# Mutating a nanobody against a Pilimelia terevasa I36 protein

The target is a protein of peptidase inhibitor family I36 from Pilimelia terevasa, possibly just one domain of it. The binder is a nanobody (VHH) of 116 residues.

Target sequence: MNRVTKMTVGASALLALLAPAVPANAADSALGWDCPEGKSCYYDGHEGTGRFWVAPSCGSFDLGRMNPPQNDKLNSVRNRGSGKVHLYNWIGSWDHVANFYPDSAGNLPQSVSNIVDRVVIDC

Starting nanobody: EVQLVESGGGLVQAGGSLRLSCAASGSNFSRRPVGWYRQAPGKQRVVVASISRFGVTNYSNSVKGRFTISRDNAKNTVYLQMNSLKPEDTAVYYCWLEPRIFLEYWGQGTQVTVSS

Co-folded model of the target and the binder:
Amino acid sequence: MNRVTKMTVGASALLALLAPAVPANAADSALGWDCPEGKSCYYDGHEGTGRFWVAPSCGSFDLGRMNPPQNDKLNSVRNRGSGKVHLYNWIGSWDHVANFYPDSAGNLPQSVSNIVDRVVIDC
Amino acid sequence: EVQLVESGGGLVQAGGSLRLSCAASGSNFSRRPVGWYRQAPGKQRVVVASISRFGVTNYSNSVKGRFTISRDNAKNTVYLQMNSLKPEDTAVYYCWLEPRIFLEYWGQGTQVTVSS
């Protein structure tokens, strides 16, 4: 029984010949939402892409006082920490934009994209 | 005073869908974050989803991609569309309004039971 089907037992030959190798790191980056356990993470893009900041602790953080400044850049948040995250925009006073609860994530819609100036994280 | 009344719970098979509603009475509904949390038997309450006055939504990791929160300020109502339900989604679901000061408001809850 020397049938051609024995030559195709290697399903890998059918499937692997033309598949480009995708580096594991590139695939992880394309999925977004990378965030260390116990931390909250802040992204320039939607769906957790373009992480620009990981909060070092609970407390209050003015994004515009960073070097380089990171205010007016935020478009998504992932909160893997235990403290509620509060987002504020400066408009002559602190205007509350949203909360992000522990173990939550989400995007900022167009109306409040790129406006957040302050992050407060409950201790 | 604010009163919240949840509805839309029930028994559904795994893979099914339910839509929860929470009707709010009282002032400032449109100005306050609203959300849903759930409590399964013997478990602590956990936040499932919330939506801010600007429409910023956030979801717990366990429901992201399956549940959608929305609000209708004209009707003072918040909705939770629950798709692709799993047995682990079985819980009493409560809506709540973020307190302005120290007054938290939540409803009496609606039971969701997902059978395998």

The site centers on the target's strands at D95–F100 and D103–N107, with nearby loop residues such as K84, Y101 and V112. The nanobody meets it with CDR2, CDR3 and part of its framework. Numbering is sequential along each chain and follows no antibody scheme. All structures and binding outcomes here are computed, and none comes from an assay.

## F54Y

With F54Y, the nanobody's predicted hold on the target tightens. This CDR2 phenylalanine rests against the target's V97 and V112. Tyrosine keeps that packing, and also touches and hydrogen-bonds to the target's D95. The site seems to suit a ring with a polar tip, which can serve both the valines and the carboxylate. This variant becomes the running best.

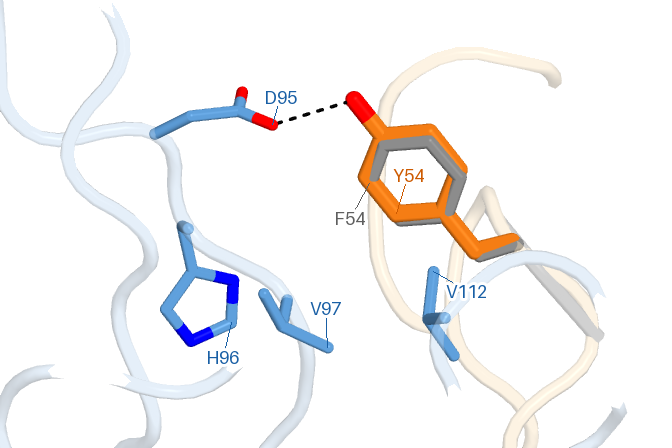
F54Y beside target D95, V97 and V112, with the old side chain gray, the new one orange and target residues blue. Only one of the repeated predictions is pictured each time, with dashes for its possible hydrogen bonds; a bond that most other predictions lack is treated as absent in the text.

## V56D/Y59H

V56D/Y59H leaves the nanobody a far weaker binder in prediction, with no reliable pose. In CDR2, V56 normally sits against the target's A98, F100, L108 and P109, while Y59 forms a backbone-to-backbone hydrogen bond with target A105. Burying a charge in that nonpolar patch is the likelier problem, though the mutations are not tested separately.

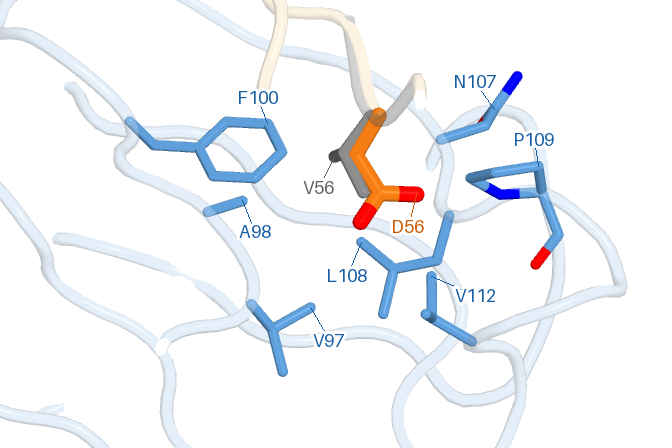
V56D, overlaid on the earlier pose, near target A98, F100, L108 and P109.

## Y54W/Y59L

Y54W/Y59L is expected to leave the nanobody binding much less tightly, and no dependable complex emerges. Tryptophan is bulkier than tyrosine and lacks the hydroxyl suited to target D95. Leucine could still offer its backbone to target A105, but might support CDR2 differently. Either mutation could be responsible.

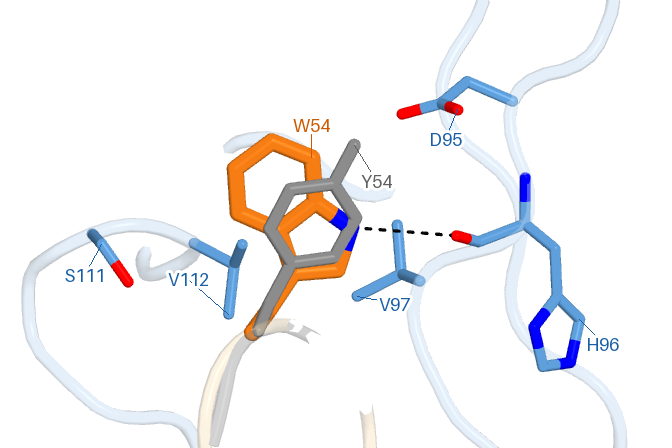
Y54W with target D95, V97, S111 and V112.

## Y54P

With Y54P, the modelled hold loosens sharply and the pose becomes uncertain. Proline has neither the broad ring that covers the target's V97 and V112 nor a donor for its D95. It also restricts the backbone, which may distort CDR2.

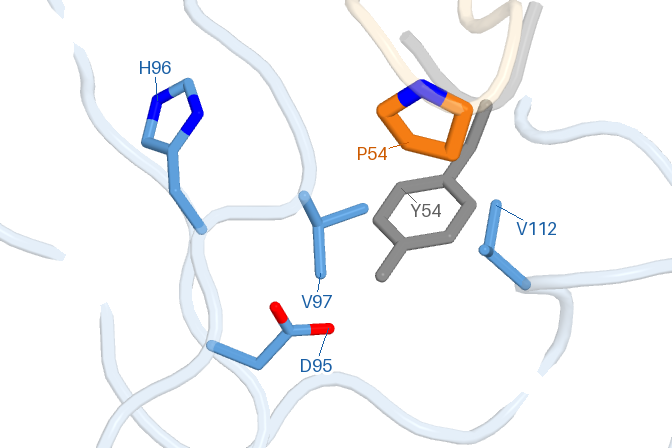
Y54P with target D95, H96, V97 and V112.

## F102Y

F102Y leaves the nanobody about as good a binder in prediction. Neither ring at this CDR3 position makes lasting contact with the target, so the added hydroxyl has no partner in this model. Elsewhere, framework K64 loses its salt bridge to target E47 and its packing on target A105, at no evident net cost. The running best is still the F54Y design.

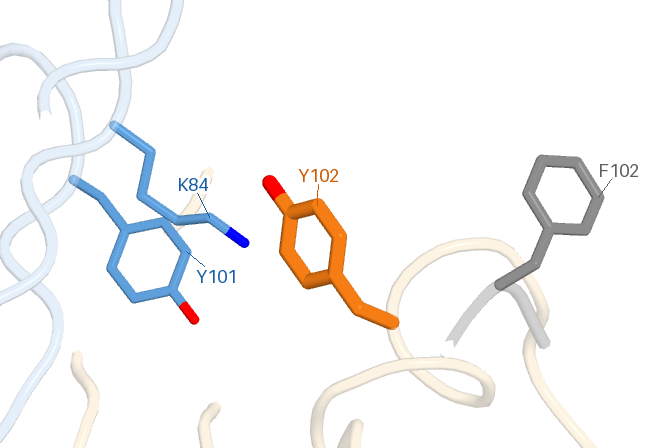
F102Y near target K84 and Y101, with the earlier binder overlaid on the new pose.

## N58A/E98Q

N58A/E98Q is predicted to leave the nanobody binding much more tightly. In CDR2, N58 hydrogen-bonds to the target's S104 and the backbone of its N99, and packs against its F100 and S104. Alanine retains only the F100 packing. In CDR3, glutamine keeps the hydrogen bond from E98 to target N99 but gives up the one to Y101 and the salt bridge to K84. Binder K64 also slips off target A105.

These losses do not explain the gain. Polar groups must shed water to bind, so burying a methyl or a neutral amide may cost less, but neither mutation can be credited alone. Both enter the running best.

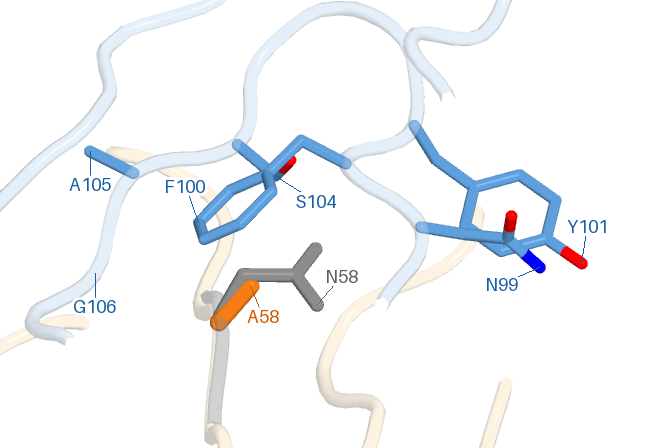
N58A with target N99, F100, S104 and A105.

## T57E/E104L

With T57E/E104L, the computed hold loosens greatly, and no convincing pose remains. T57 in CDR2 only grazes the target's F100 and A105–N107, while E104 in CDR3 hydrogen-bonds to target Y101. Leucine cannot make that bond, and glutamate at 57 adds a charge between binder residues that pack on the target. Both could contribute.

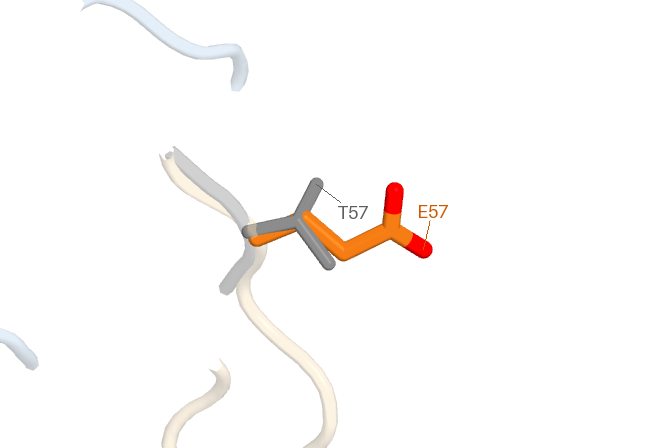
T57E overlaid on the earlier pose, with no target residue near enough to draw.

## P33A/V56I

P33A/V56I leaves the nanobody a much weaker predicted binder, without a credible pose. P33 in CDR1 only brushes the target's H96 and N99, but its rigidity may help shape the binding face. Isoleucine keeps position 56 nonpolar, yet its extra carbon may crowd target A98, F100, L108 and P109. The two effects cannot be separated.

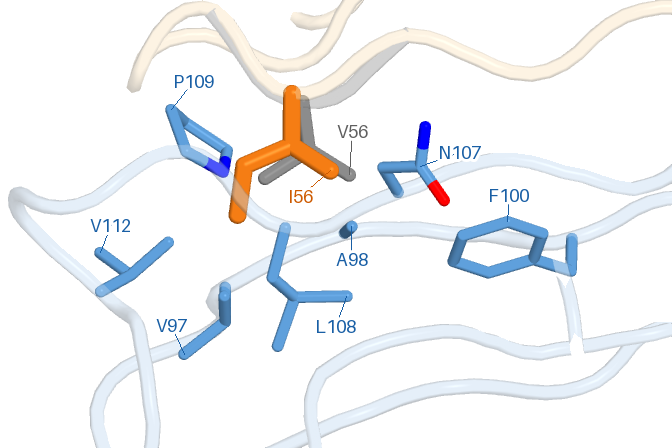
V56I, overlaid on the earlier pose, among target A98, F100, L108 and P109.

## A58T

A58T probably leaves the nanobody binding far less tightly, and the prediction settles on no clear pose. The binder's A58 lies against target F100. Size alone is a poor explanation, since asparagine fits here in earlier designs. Threonine branches right next to the backbone, and that shape may clash where CDR2 lies close to the target.

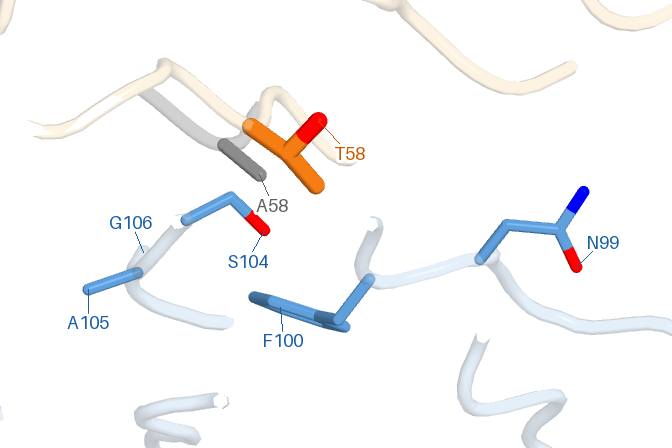
A58T with target N99, F100, S104 and A105.

## N28I

With N28I, the predicted hold is essentially unchanged. This CDR1 position has no persistent target contact as either asparagine or isoleucine, so the new hydrophobic surface has nothing on the target to cover. The running best keeps N28.

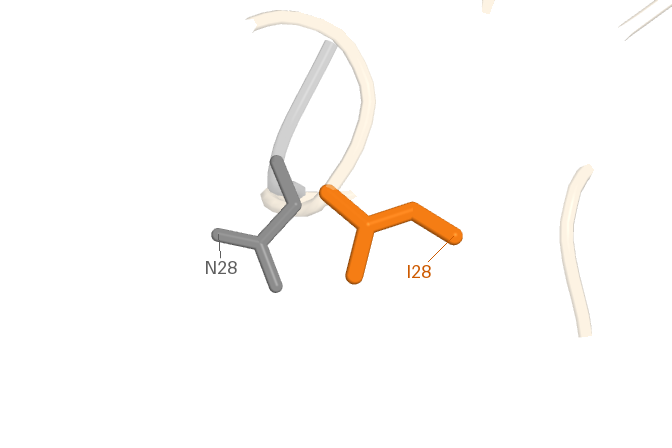
N28I, with no target residue close enough to be shown.

## Y54G

Y54G leaves the nanobody a far weaker binder in the model, with no trustworthy pose. Removing the side chain takes away both the packing on target V97 and V112 and the hydrogen bond to target D95. Glycine also makes the loop more flexible. Together with Y54P, this suggests that the ring is a real anchor.

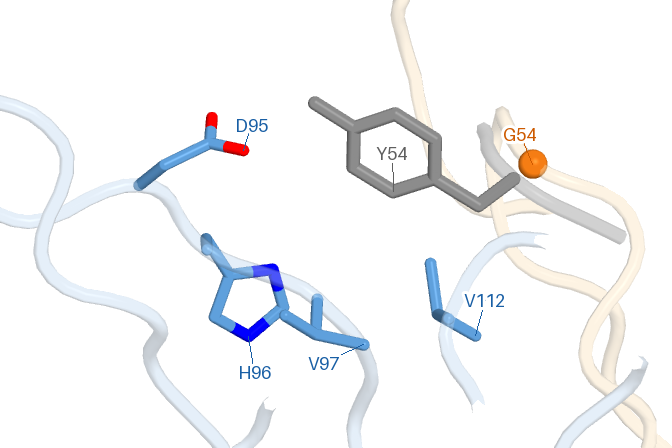
Y54G, overlaid on the earlier pose, beside target D95, V97 and V112.

## P99V/F102Y

P99V/F102Y is expected to leave the nanobody binding much more tightly. Binder position 99 makes no sustained target contact before or after. Position 102, previously unengaged, now packs against and hydrogen-bonds to target D122, and the neighboring binder residue I101 gains packing on target H86.

F102Y alone made little difference in an earlier design. Replacing the proline may let CDR3 reshape and bring the hydroxyl to the carboxylate, although P99V is not tested alone and N58A/E98Q has arrived in the meantime. Both mutations join the running best.

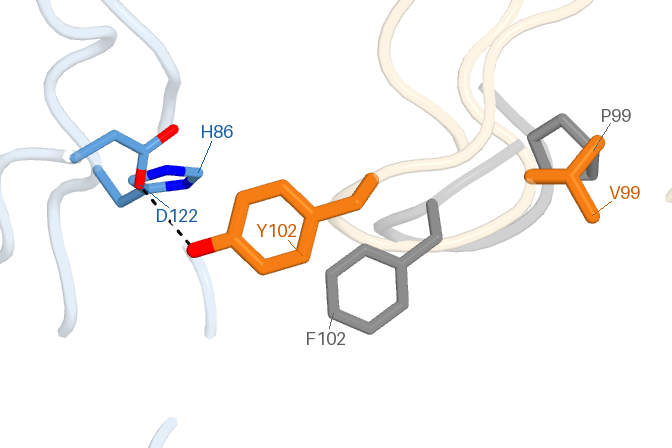
P99V and F102Y with target H86 and D122.

## I101R/E104N

With I101R/E104N, the modelled hold loosens. Arginine preserves the backbone hydrogen bond from binder I101 to target K84 and the packing on H86, and adds a salt bridge to D122. In the running best, binder E104 forms a salt bridge with target K84 and both packs on and hydrogen-bonds to target Y101. The shorter, neutral asparagine keeps none of this. That loss may outweigh the new ion pair, though arginine could carry a cost of its own.

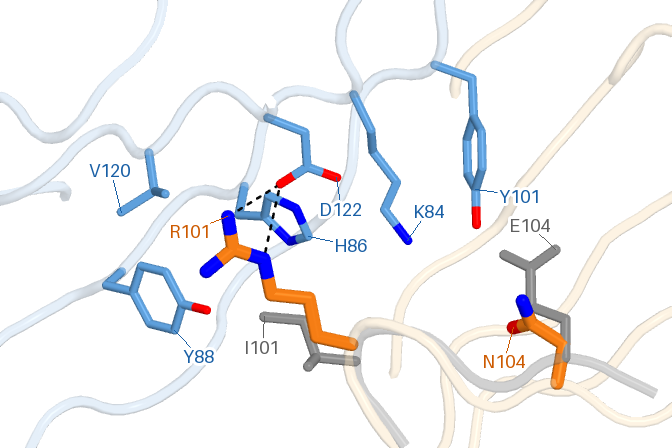
I101R and E104N with target K84, H86, Y101 and D122.

## S52I/Y54I

S52I/Y54I leaves the nanobody a much weaker binder in prediction, and its placement becomes unreliable. The small S52 in CDR2 hydrogen-bonds to the backbone of target V97 and packs on A98. Isoleucine there brings bulk and no hydroxyl, while at 54 it replaces the flat ring and cannot bond to target D95. Either change could be enough.

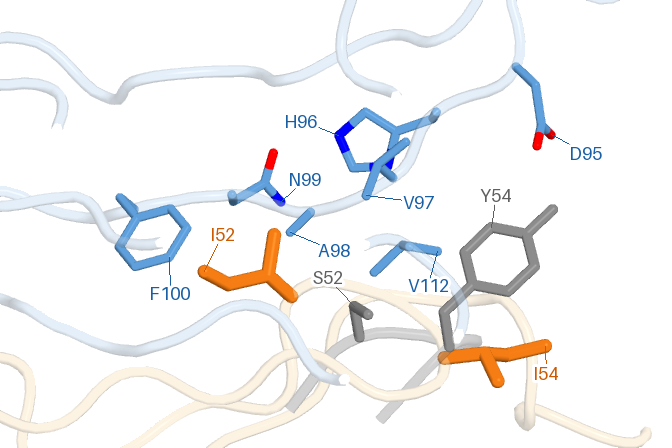
S52I and Y54I, overlaid on the earlier pose, along target D95–F100 and V112.

## Y54D/I101V

Y54D/I101V probably leaves the nanobody binding far less tightly, with no well-defined pose. Aspartate removes the ring and puts a negative charge near the target's own D95. Valine at binder position 101 could keep the backbone bond to target K84 but has less reach toward H86. The other results at 54 make aspartate the stronger suspect.

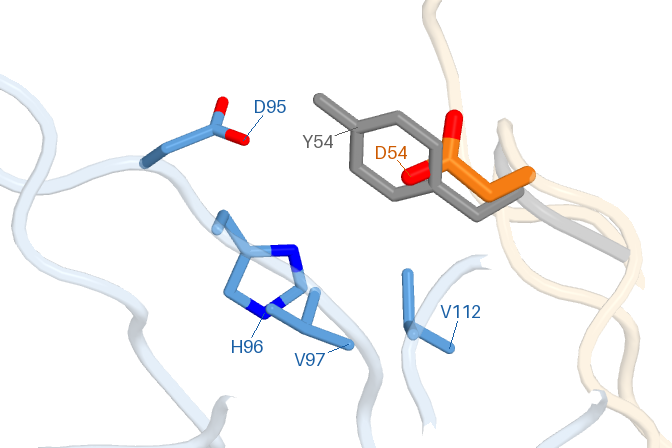
Y54D, overlaid on the earlier pose, near target D95, V97 and V112.

## E104I

With E104I, the predicted hold loosens. Isoleucine only skims target Y101, losing the glutamate's hydrogen bond to it and the salt bridge to target K84. Binder S50 also loses its packing on that tyrosine. This single mutation supports the reading of I101R/E104N: position 104 appears to need a long, acidic side chain.

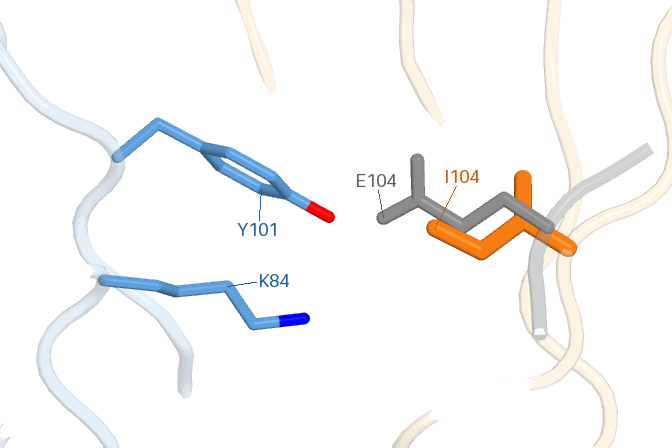
E104I with target K84 and Y101.

## Y59F

Y59F leaves the nanobody an about equally good binder in the model. The hydrogen bond to target A105 runs from backbone to backbone, and phenylalanine preserves it. The hydroxyl seems dispensable, but removing it brings no clear gain, so the running best retains Y59.

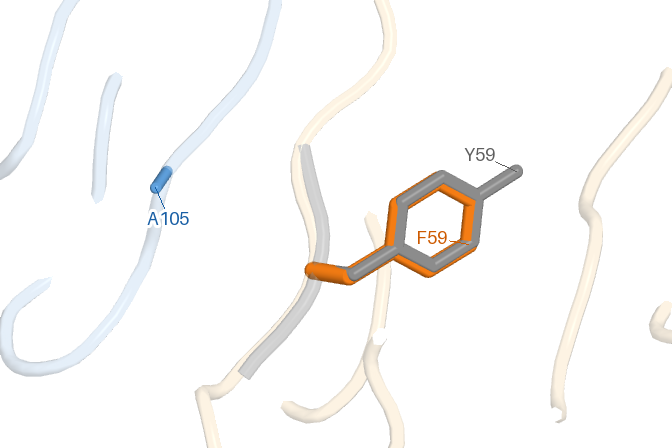
Y59F beside target A105.

## S52F

S52F is predicted to leave the nanobody binding much less tightly. Phenylalanine packs on the target's H96, A98 and N99, but the hydrogen bond to the backbone of target V97 disappears, and binder S50 no longer packs on target Y101. The ring probably wedges apart surfaces that serine lets meet, so touching more residues need not mean a better fit.

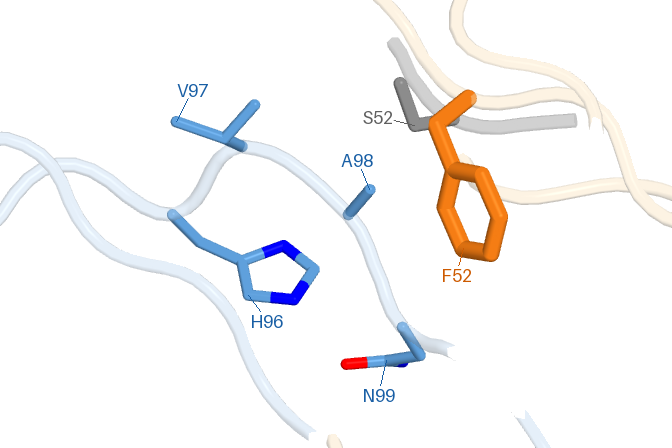
S52F with target H96, V97, A98 and N99.

## Y54T/Y59F

With Y54T/Y59F, the computed hold loosens greatly, and no reliable pose is found. Y59F alone is roughly neutral in the same design, which points to Y54T. Threonine has a hydroxyl, but is probably too short to reach target D95 while covering V97 and V112.

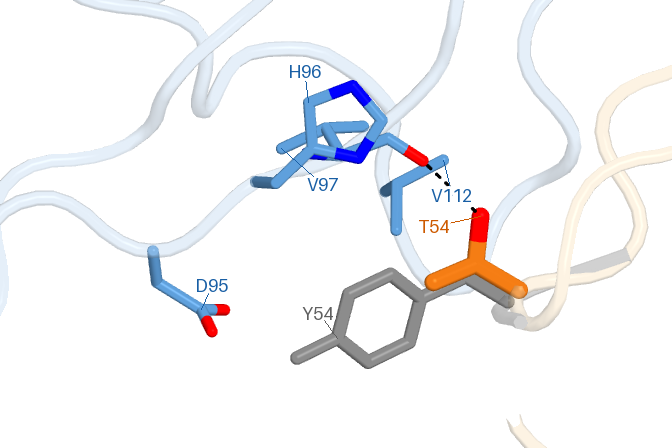
Y54T with target D95, H96, V97 and V112.

## The final design

The best design carries F54Y/N58A/E98Q/P99V/F102Y. It is predicted to bind far more tightly than the starting nanobody, with a confidently modelled interface.

Final sequence: EVQLVESGGGLVQAGGSLRLSCAASGSNFSRRPVGWYRQAPGKQRVVVASISRYGVTAYSNSVKGRFTISRDNAKNTVYLQMNSLKPEDTAVYYCWLQVRIYLEYWGQGTQVTVSS

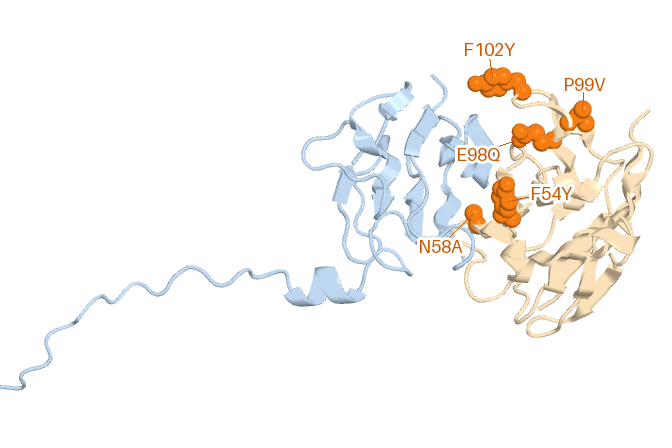
The whole final complex, with the target pale blue, the binder pale orange and side chains that differ from the start as orange spheres.

## What this target wants

In CDR2, the predictions favor a close fit along the target's strands. Tyrosine at 54 covers the target's V97 and V112 and bonds to its D95, serine at 52 reaches the backbone of V97, and valine at 56 fills the patch formed by A98, F100, L108 and P109. Alanine at 58, introduced together with glutamine at 98, sits against target F100. Position 59 binds target A105 through its backbone and accepts tyrosine or phenylalanine.

In CDR3, they favor valine at 99 together with tyrosine at 102, which engages target D122, alongside isoleucine at 101 against target H86. Glutamate at 104 holds the target's K84 and Y101, and in the final model binder Q98 hydrogen-bonds to both of these as well as to target N99. Binder V47, S50 and W96 also pack around target Y101, and binder K64 meets target W33 and E47, though none of these binder positions is mutated here.

The predictions argue against bulk at 52, losing the aromatic ring at 54, threonine at 58 and removing the acid at 104. Charge or extra size at 56 also looks risky, although that evidence comes only from paired mutations.